Researcher: The target is a histone-like DNA-binding protein.

Target sequence: MDYVTTKDMTVTKATIAEDINREIGLSKEDSAAIIDDILDEIKASLVKDGIVKISSFGTFLVKKKKERPGNVPNTPKKVVVQARNSVSFRPSKVIKKLINE

Starting binder: EDTEEDRKEFLKLLRKLYKKVRKYTKNPDDILKVFKYALKIFIKAVAENFMKDDDSEDAKFFKKNIDKLSEYLIITEPDMLEVIKEEQ

This is the structural model for those sequences.
């Protein structure tokens, strides 16, 4: 069972939405909505463009993971191993220096 | 080292985020805070959900240092103001 669960994102989103509500003063509804909108945009950019660069921090690269390496005979299609995206990170020289000090 | 190309790519991301955020607030300080929160969530989500199979040294570095790295996310005020001014 390899899936990216929205539950993990939701727990993180709820914590940050409370911080936004408390620190910025947006309603609880707007705080949750703004986080959903932003995360959807970041994920869409990463998937569509294949790359996200954050200045002086590093680069995230999307790689398409290979589907199952072998054959899966006599298996329903929905059980077949699916292609999934993974992300690699290349730290900037600045970040490497900051962490390794 | 940051290149101008790297900065321009980062500004493209910030512009996309700003279009979403401006529906909720136009206060620049609030927008900056929202961007920093959103990038922290993104970094953690990538480490937890998209790098499980990556055993490269860069992935190990990232996962090992995730909490410290999230504190080094920097959005400069000039870059932020450029994004806001262009979308007015």
């Amino acid at each position: 069972m390899d899936y990216v669960t929205t539950k993990d994102m939701t727990v993180t989103k709820a914590t940050i939405a409370e911080d936004i509500n408390r620190e910025i003063g947006l309603s609880k509804e707007d705080s949750a909505a703004i986080i959903d909108d932003i995360l959807d945009e970041i994920k869409a950019s990463l998937v569509k463009d294949g790359i996200v660069k954050i200045s002086s921090f590093g680069t995230f690269l999307v790689k398409k993971k290979k589907e199952r390496p072998g054959n899966v005979p006599n298996t329903p299609k929905k059980v077949v191993v699916q292609a999934r995206n993974s992300v690699s990170f290349r730290p900037s020289k600045v970040i490497k220096k900051l962490i390794n000090e | 080292e940051d290149t101008e190309e790297d900065r321009k790519e980062f500004l493209k991301l910030l512009r996309k985020l700003y279009k979403k955020v401006r529906k909720y607030t136009k206060n620049p300080d609030d927008i900056l805070k929202v961007f920093k929160y959103a990038l922290k969530i993104f970094i953690k989500a990538v480490a937890e959900n998209f790098m499980k199979d990556d055993d490269s040294e860069d992935a190990k570095f990232f996962k090992k240092n995730i909490d410290k790295l999230s504190e080094y996310l920097i959005i400069t005020e000039p870059d932020m103001l450029e994004v806001i001014k262009e979308e007015q």

Modeller: All the structures and binding effects discussed here are computed predictions, and none is a measurement.

Researcher: What happens in the first step, Y72F, in the binder's third helix?

Modeller: Predicted binding is improved, and this design becomes the parent for the next mutation. Phe72 lies against target Ile95, Leu98 and Ile99, just as the tyrosine does, so its partners alone don't explain the gain. Possibly the tyrosine hydroxyl suits this nonpolar patch poorly. Contacts also shift elsewhere: binder Phe61 and Leu69 reach target Phe89 as binder Met51 leaves it, and binder Phe50 loses its backbone hydrogen bond to target Val87.

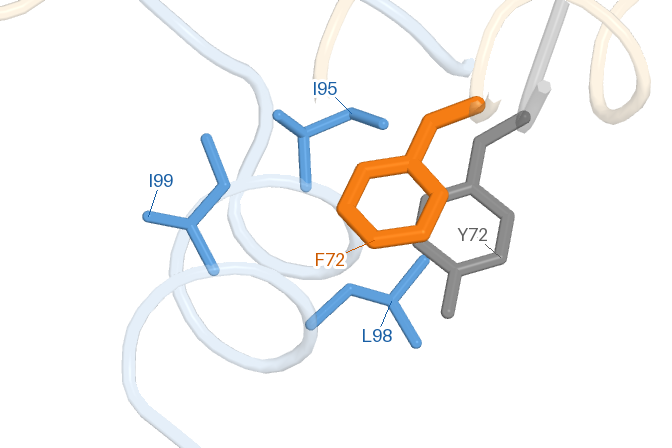
Y72F is shown with the old side chain in gray, the new one in orange, and target Ile95, Leu98 and Ile99 in blue. Here and below, any dashes link polar atoms that lie close in one sampled model; the discussion ignores those that don't recur across predictions.

Researcher: What about F72N, a small polar side chain at the same position?

Modeller: It is predicted to be tolerated, with no advantage, so Phe72 stays. Asn72 keeps target Leu98 but loses Ile95 and Ile99, while binder Lys68 picks up target Ile99. The ring appears dispensable, so greater hydrophobicity alone is unlikely to explain the previous result.

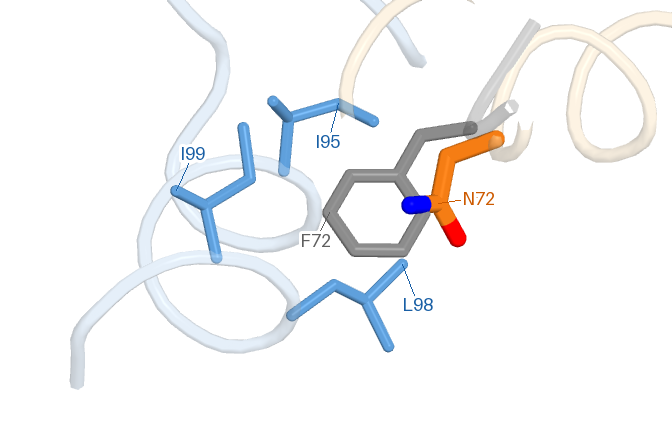
F72N is shown beside target Ile95, Leu98 and Ile99.

Researcher: How does V46A, in the second helix, compare with the parent?

Modeller: Predicted binding is essentially unchanged, and Val46 is kept. Valine touches target Phe60 and Val87, both on strands, whereas alanine reaches only Phe60. A new contact between binder Phe50 and target Lys43 may offset some of the loss.

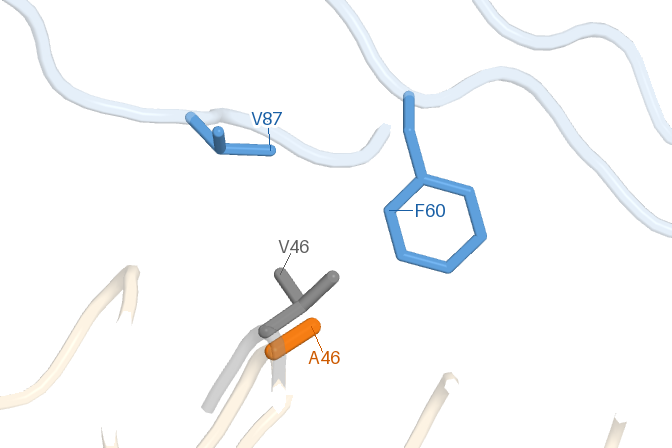
V46A appears with target Phe60 and Val87.

Researcher: And K64Y, in the third helix?

Modeller: The calculation has no real preference, so the parent stands. Neither lysine nor tyrosine makes a lasting contact with the target, which probably explains why trading a charge for a ring matters so little.

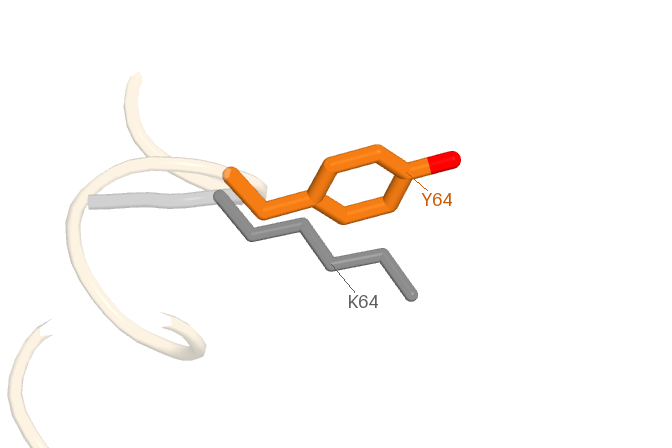
K64Y is shown with no target residue near enough to draw.

Researcher: D58T removes a negative charge from that helix. What follows?

Modeller: It is expected neither to help nor to hurt, and is not carried forward. Aspartate and threonine both only graze target Ser88 and Phe89, so there seems to be little at stake.

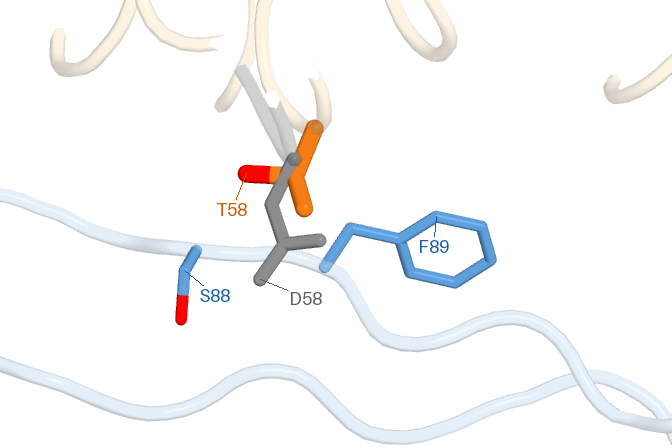
D58T is drawn near target Ser88 and Phe89.

Researcher: What does D2Q do in the binder's N-terminal loop?

Modeller: It leaves predicted binding about where it is, and Asp2 remains. The aspartate hydrogen-bonds to target Ser56, including its backbone, while glutamine finds no steady partner. Such bonds may be worth little in a loop, where water can compete for them.

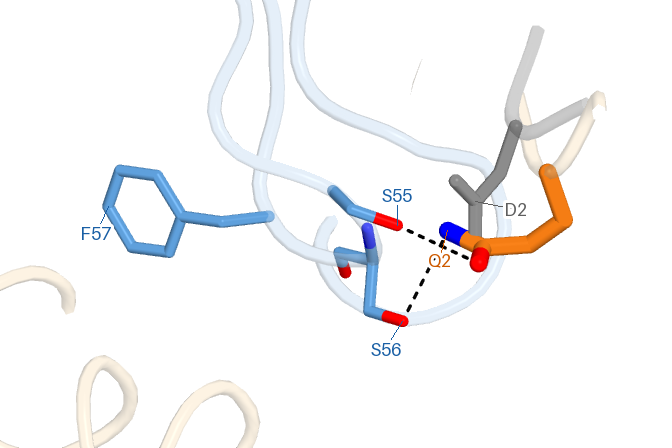
D2Q is shown with target Ser55, Ser56 and Phe57.

Researcher: And histidine there, D2H?

Modeller: This is predicted to be tolerated, without displacing the parent. His2 rests against target Ser56 and keeps a hydrogen bond to it. Binder Asp58 gains a hydrogen bond to the backbone of target Phe89, and binder Lys23 forms a salt bridge with target Asp37, yet these additions bring no clear computed benefit.

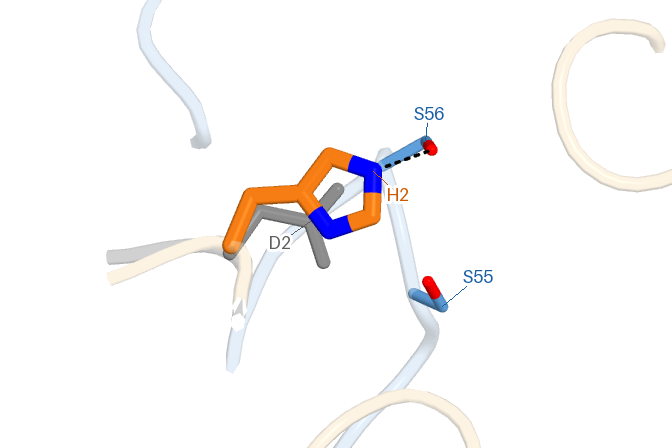
D2H appears beside target Ser55 and Ser56.

Researcher: Back in the third helix, how does F61V fare?

Modeller: The calculation rates it about level with the parent, which keeps Phe61. The ring touches target Phe89, Pro91 and Ile99, and valine holds on to none of them. The contacts don't explain why that loss is tolerated.

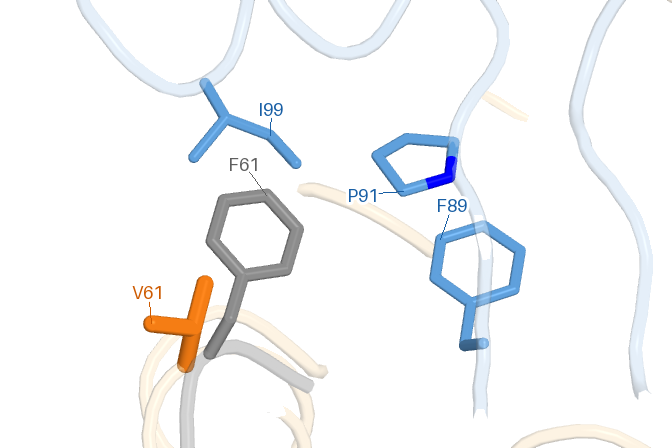
F61V is drawn with target Phe89, Pro91 and Ile99.

Researcher: Further along that helix, what is the effect of I75Y?

Modeller: Predicted binding is much the same, so Ile75 stays. Isoleucine meets target Ser56, Phe57 and Val94, while tyrosine lies against target Leu98. Binder Ile43 also regains a contact with target Phe57, so one set of interactions may substitute for another.

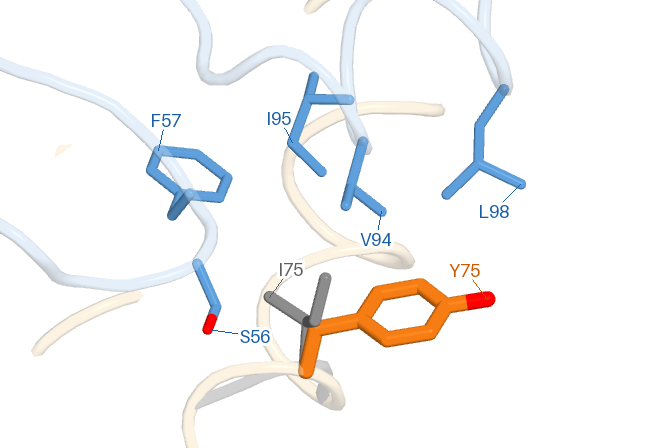
I75Y is shown among target Ser56, Phe57, Val94, Ile95 and Leu98.

Researcher: What about the isomer of isoleucine, with I75L?

Modeller: It is neither favored nor disfavored by the calculation, and is set aside. Leucine exchanges the isoleucine's partners for target Ile95, and binder Ile43 again reaches target Phe57. This site seems to accept large hydrophobic side chains of several shapes.

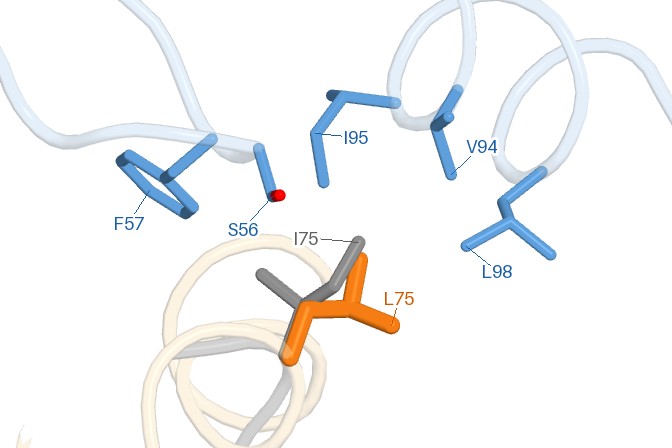
I75L is shown among target Ser56, Phe57, Val94, Ile95 and Leu98.

Researcher: The next step is D2S, in the loop again. How does it compare?

Modeller: No real change in binding is predicted, and the parent is retained. Serine gives up the aspartate's hydrogen bonds to target Ser56 and makes no stable replacement. Together with glutamine and histidine, it suggests that binder position 2 contributes little whether or not it reaches the target.

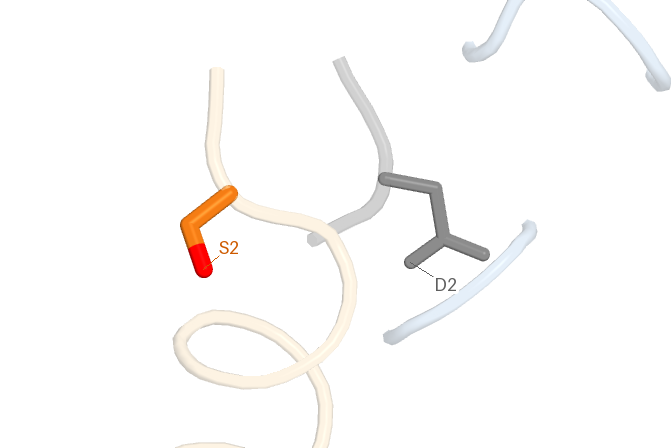
D2S is shown with the old binder overlaid on the new pose and no target residue close enough to draw.

Researcher: What comes of A45E, in the second helix?

Modeller: This mutation is predicted to be advantageous, and it joins Y72F in the parent. Alanine has no steady contact with the target. The longer glutamate lies against target Leu39 and forms a salt bridge with target Lys43. It plausibly suits this helical surface because its methylene groups can cover the leucine while its carboxylate meets the positive charge. The backbone hydrogen bond between binder Phe50 and target Val87 also returns, and binder Leu13 reaches target Ile42, so the benefit may not be wholly local.

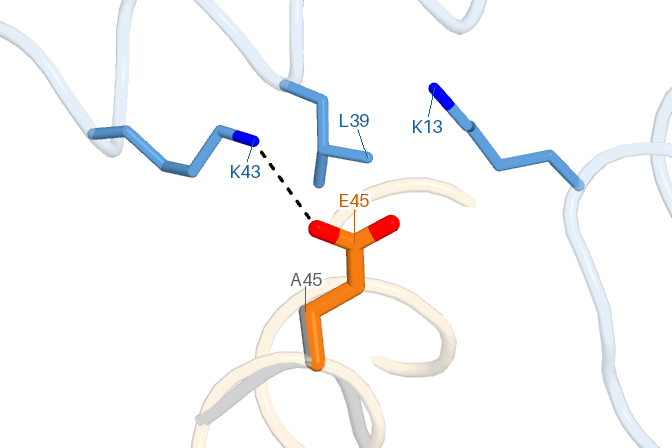
A45E appears with target Lys13, Leu39 and Lys43.

Researcher: And its neighbor, with K44F?

Modeller: The calculation favors it, so Phe44 is carried forward too. Both lysine and phenylalanine touch target Val11, in a loop. A reasonable inference is that a broad, uncharged ring covers the valine better than a flexible, charged chain does. Elsewhere, binder Phe42 gains target Ile54 and binder Asp2 settles against target Ser56, while binder Tyr24 loses target Leu26.

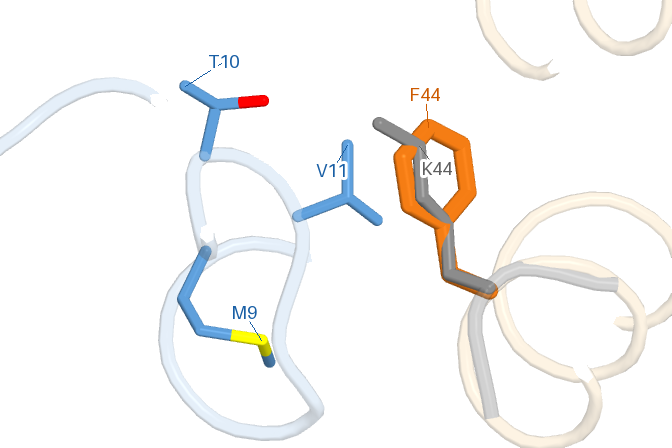
K44F is drawn beside target Met9, Thr10 and Val11.

Researcher: V34I adds a carbon earlier in the same helix. What does that do?

Modeller: Predicted binding is about equal to that of the new parent, so Val34 remains. Isoleucine keeps the valine's contact with target Ile34 and extends to target Ile24. There seems to be room for the extra bulk, but little reward for it.

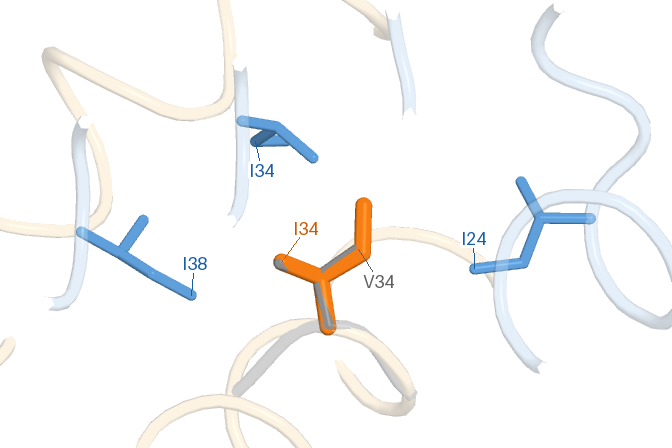
V34I is shown with target Ile24, Ile34 and Ile38.

Researcher: How does F72L behave in this parent?

Modeller: Leucine is predicted to be tolerated, but it doesn't replace Phe72. It holds target Ile95 and Leu98 and lets go of Ile99, while a hydrogen bond appears between binder Ser56 and target Lys63. Since leucine and asparagine each roughly match phenylalanine, the first step may owe more to removing tyrosine than to any special fit of its replacement.

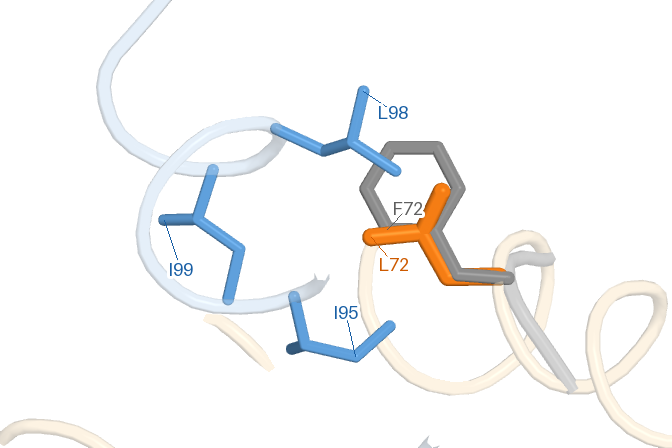
F72L appears beside target Ile95, Leu98 and Ile99.

Researcher: What about E48Q, which turns an acid in the second helix into an amide?

Modeller: It is expected to make little difference, and Glu48 is kept. Glutamate has no regular partner on the target, whereas glutamine hydrogen-bonds to the backbone of target Val11. However, binder Phe50 loses its backbone bond to target Val87, and the changes may cancel.

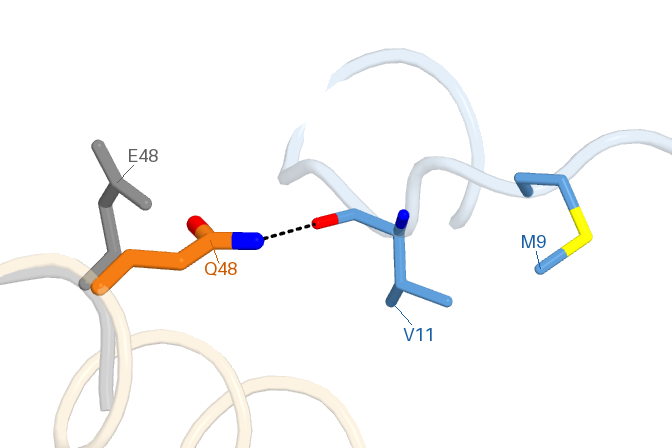
E48Q is drawn near target Met9 and Val11.

Researcher: Also in the second helix, what is the result of Y37R?

Modeller: The calculation treats it as roughly neutral, so Tyr37 stays. Tyrosine lies along target Ile16, Asp19 and Ile20 and hydrogen-bonds to target Glu23. Arginine keeps Ile16 and forms salt bridges with both of those acidic residues. Charge pairing may make up for the lost ring contacts, but new salt bridges are no guarantee of a predicted gain.

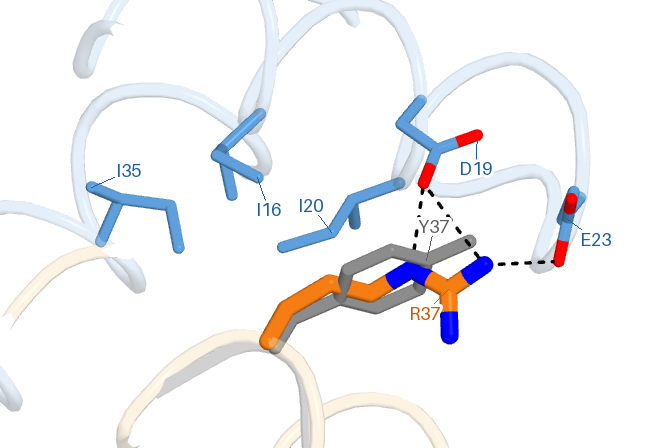
Y37R is shown with target Ile16, Asp19, Ile20, Glu23 and Ile35.

Researcher: And a shorter side chain there, Y37N?

Modeller: Predicted binding is effectively unchanged, and the parent stands. Of the tyrosine's partners, asparagine retains only target Ile16, and nothing is gained elsewhere. That weakens the idea that arginine needs its salt bridges to compensate. A simpler reading, which fits all three residues, is that the interface depends little on the wider contacts of binder position 37.

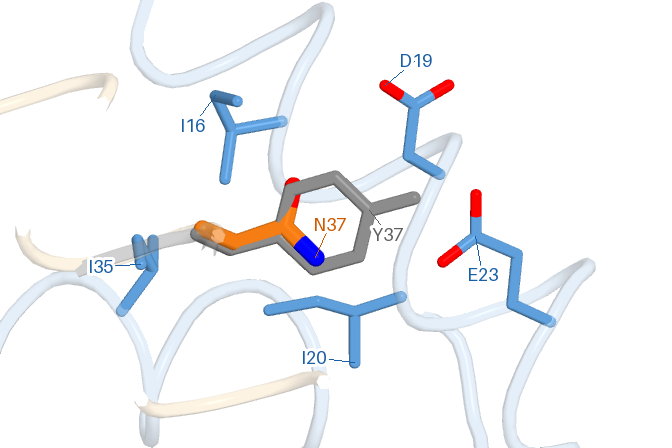
Y37N is shown with target Ile16, Asp19, Ile20, Glu23 and Ile35.

Researcher: Which design is best overall?

Modeller: The one combining K44F, A45E and Y72F. The calculation favors it over the starting binder by a large margin, and its interface is predicted with confidence.

Final binder: EDTEEDRKEFLKLLRKLYKKVRKYTKNPDDILKVFKYALKIFIFEVAENFMKDDDSEDAKFFKKNIDKLSEFLIITEPDMLEVIKEEQ

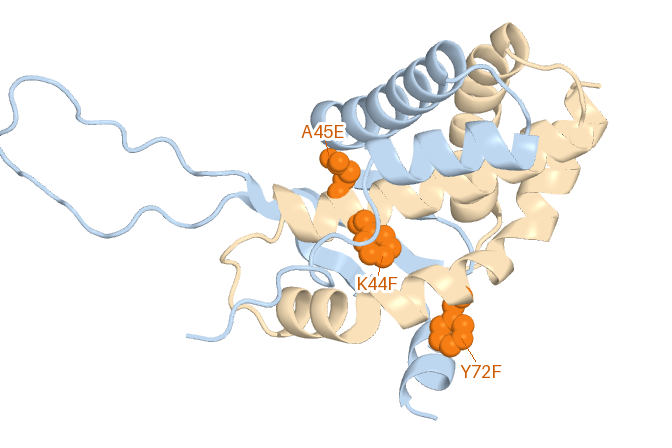
The whole final complex is shown with the target in pale blue, the binder in pale orange, and the side chains from K44F, A45E and Y72F as orange spheres.

Researcher: What does this target want from a binder?

Modeller: The predictions favor a broad hydrophobic face with well-placed polar partners. In the modelled complex, binder Leu17, Ile41 and Phe42 cover the target helix bearing Ile38, Leu39 and Ile42. Binder Ile43, Phe62, Leu69 and Leu73 meet the target's aromatic patch of Phe57, Phe60 and Phe89, and binder Phe50 pairs with the backbone of target Val87. None of these positions is mutated here, so their importance is inferred from contacts alone.

The clearest predicted preferences are for phenylalanine over lysine at binder position 44, against target Val11, and for glutamate over alanine at 45, where a longer acidic side chain reaches target Leu39 and Lys43. At binder position 72, tyrosine is the residue to avoid: phenylalanine is favored over it, and leucine or asparagine does about as well as phenylalanine.

Binder positions 2, 34, 37, 46, 48, 58, 61, 64 and 75 accept the mutations tried one at a time, though combining them might have a cost. Avoid judging a mutation just by the contacts it adds. In these predictions, extra contacts often change nothing, while a side chain with different chemistry against the same partners can help.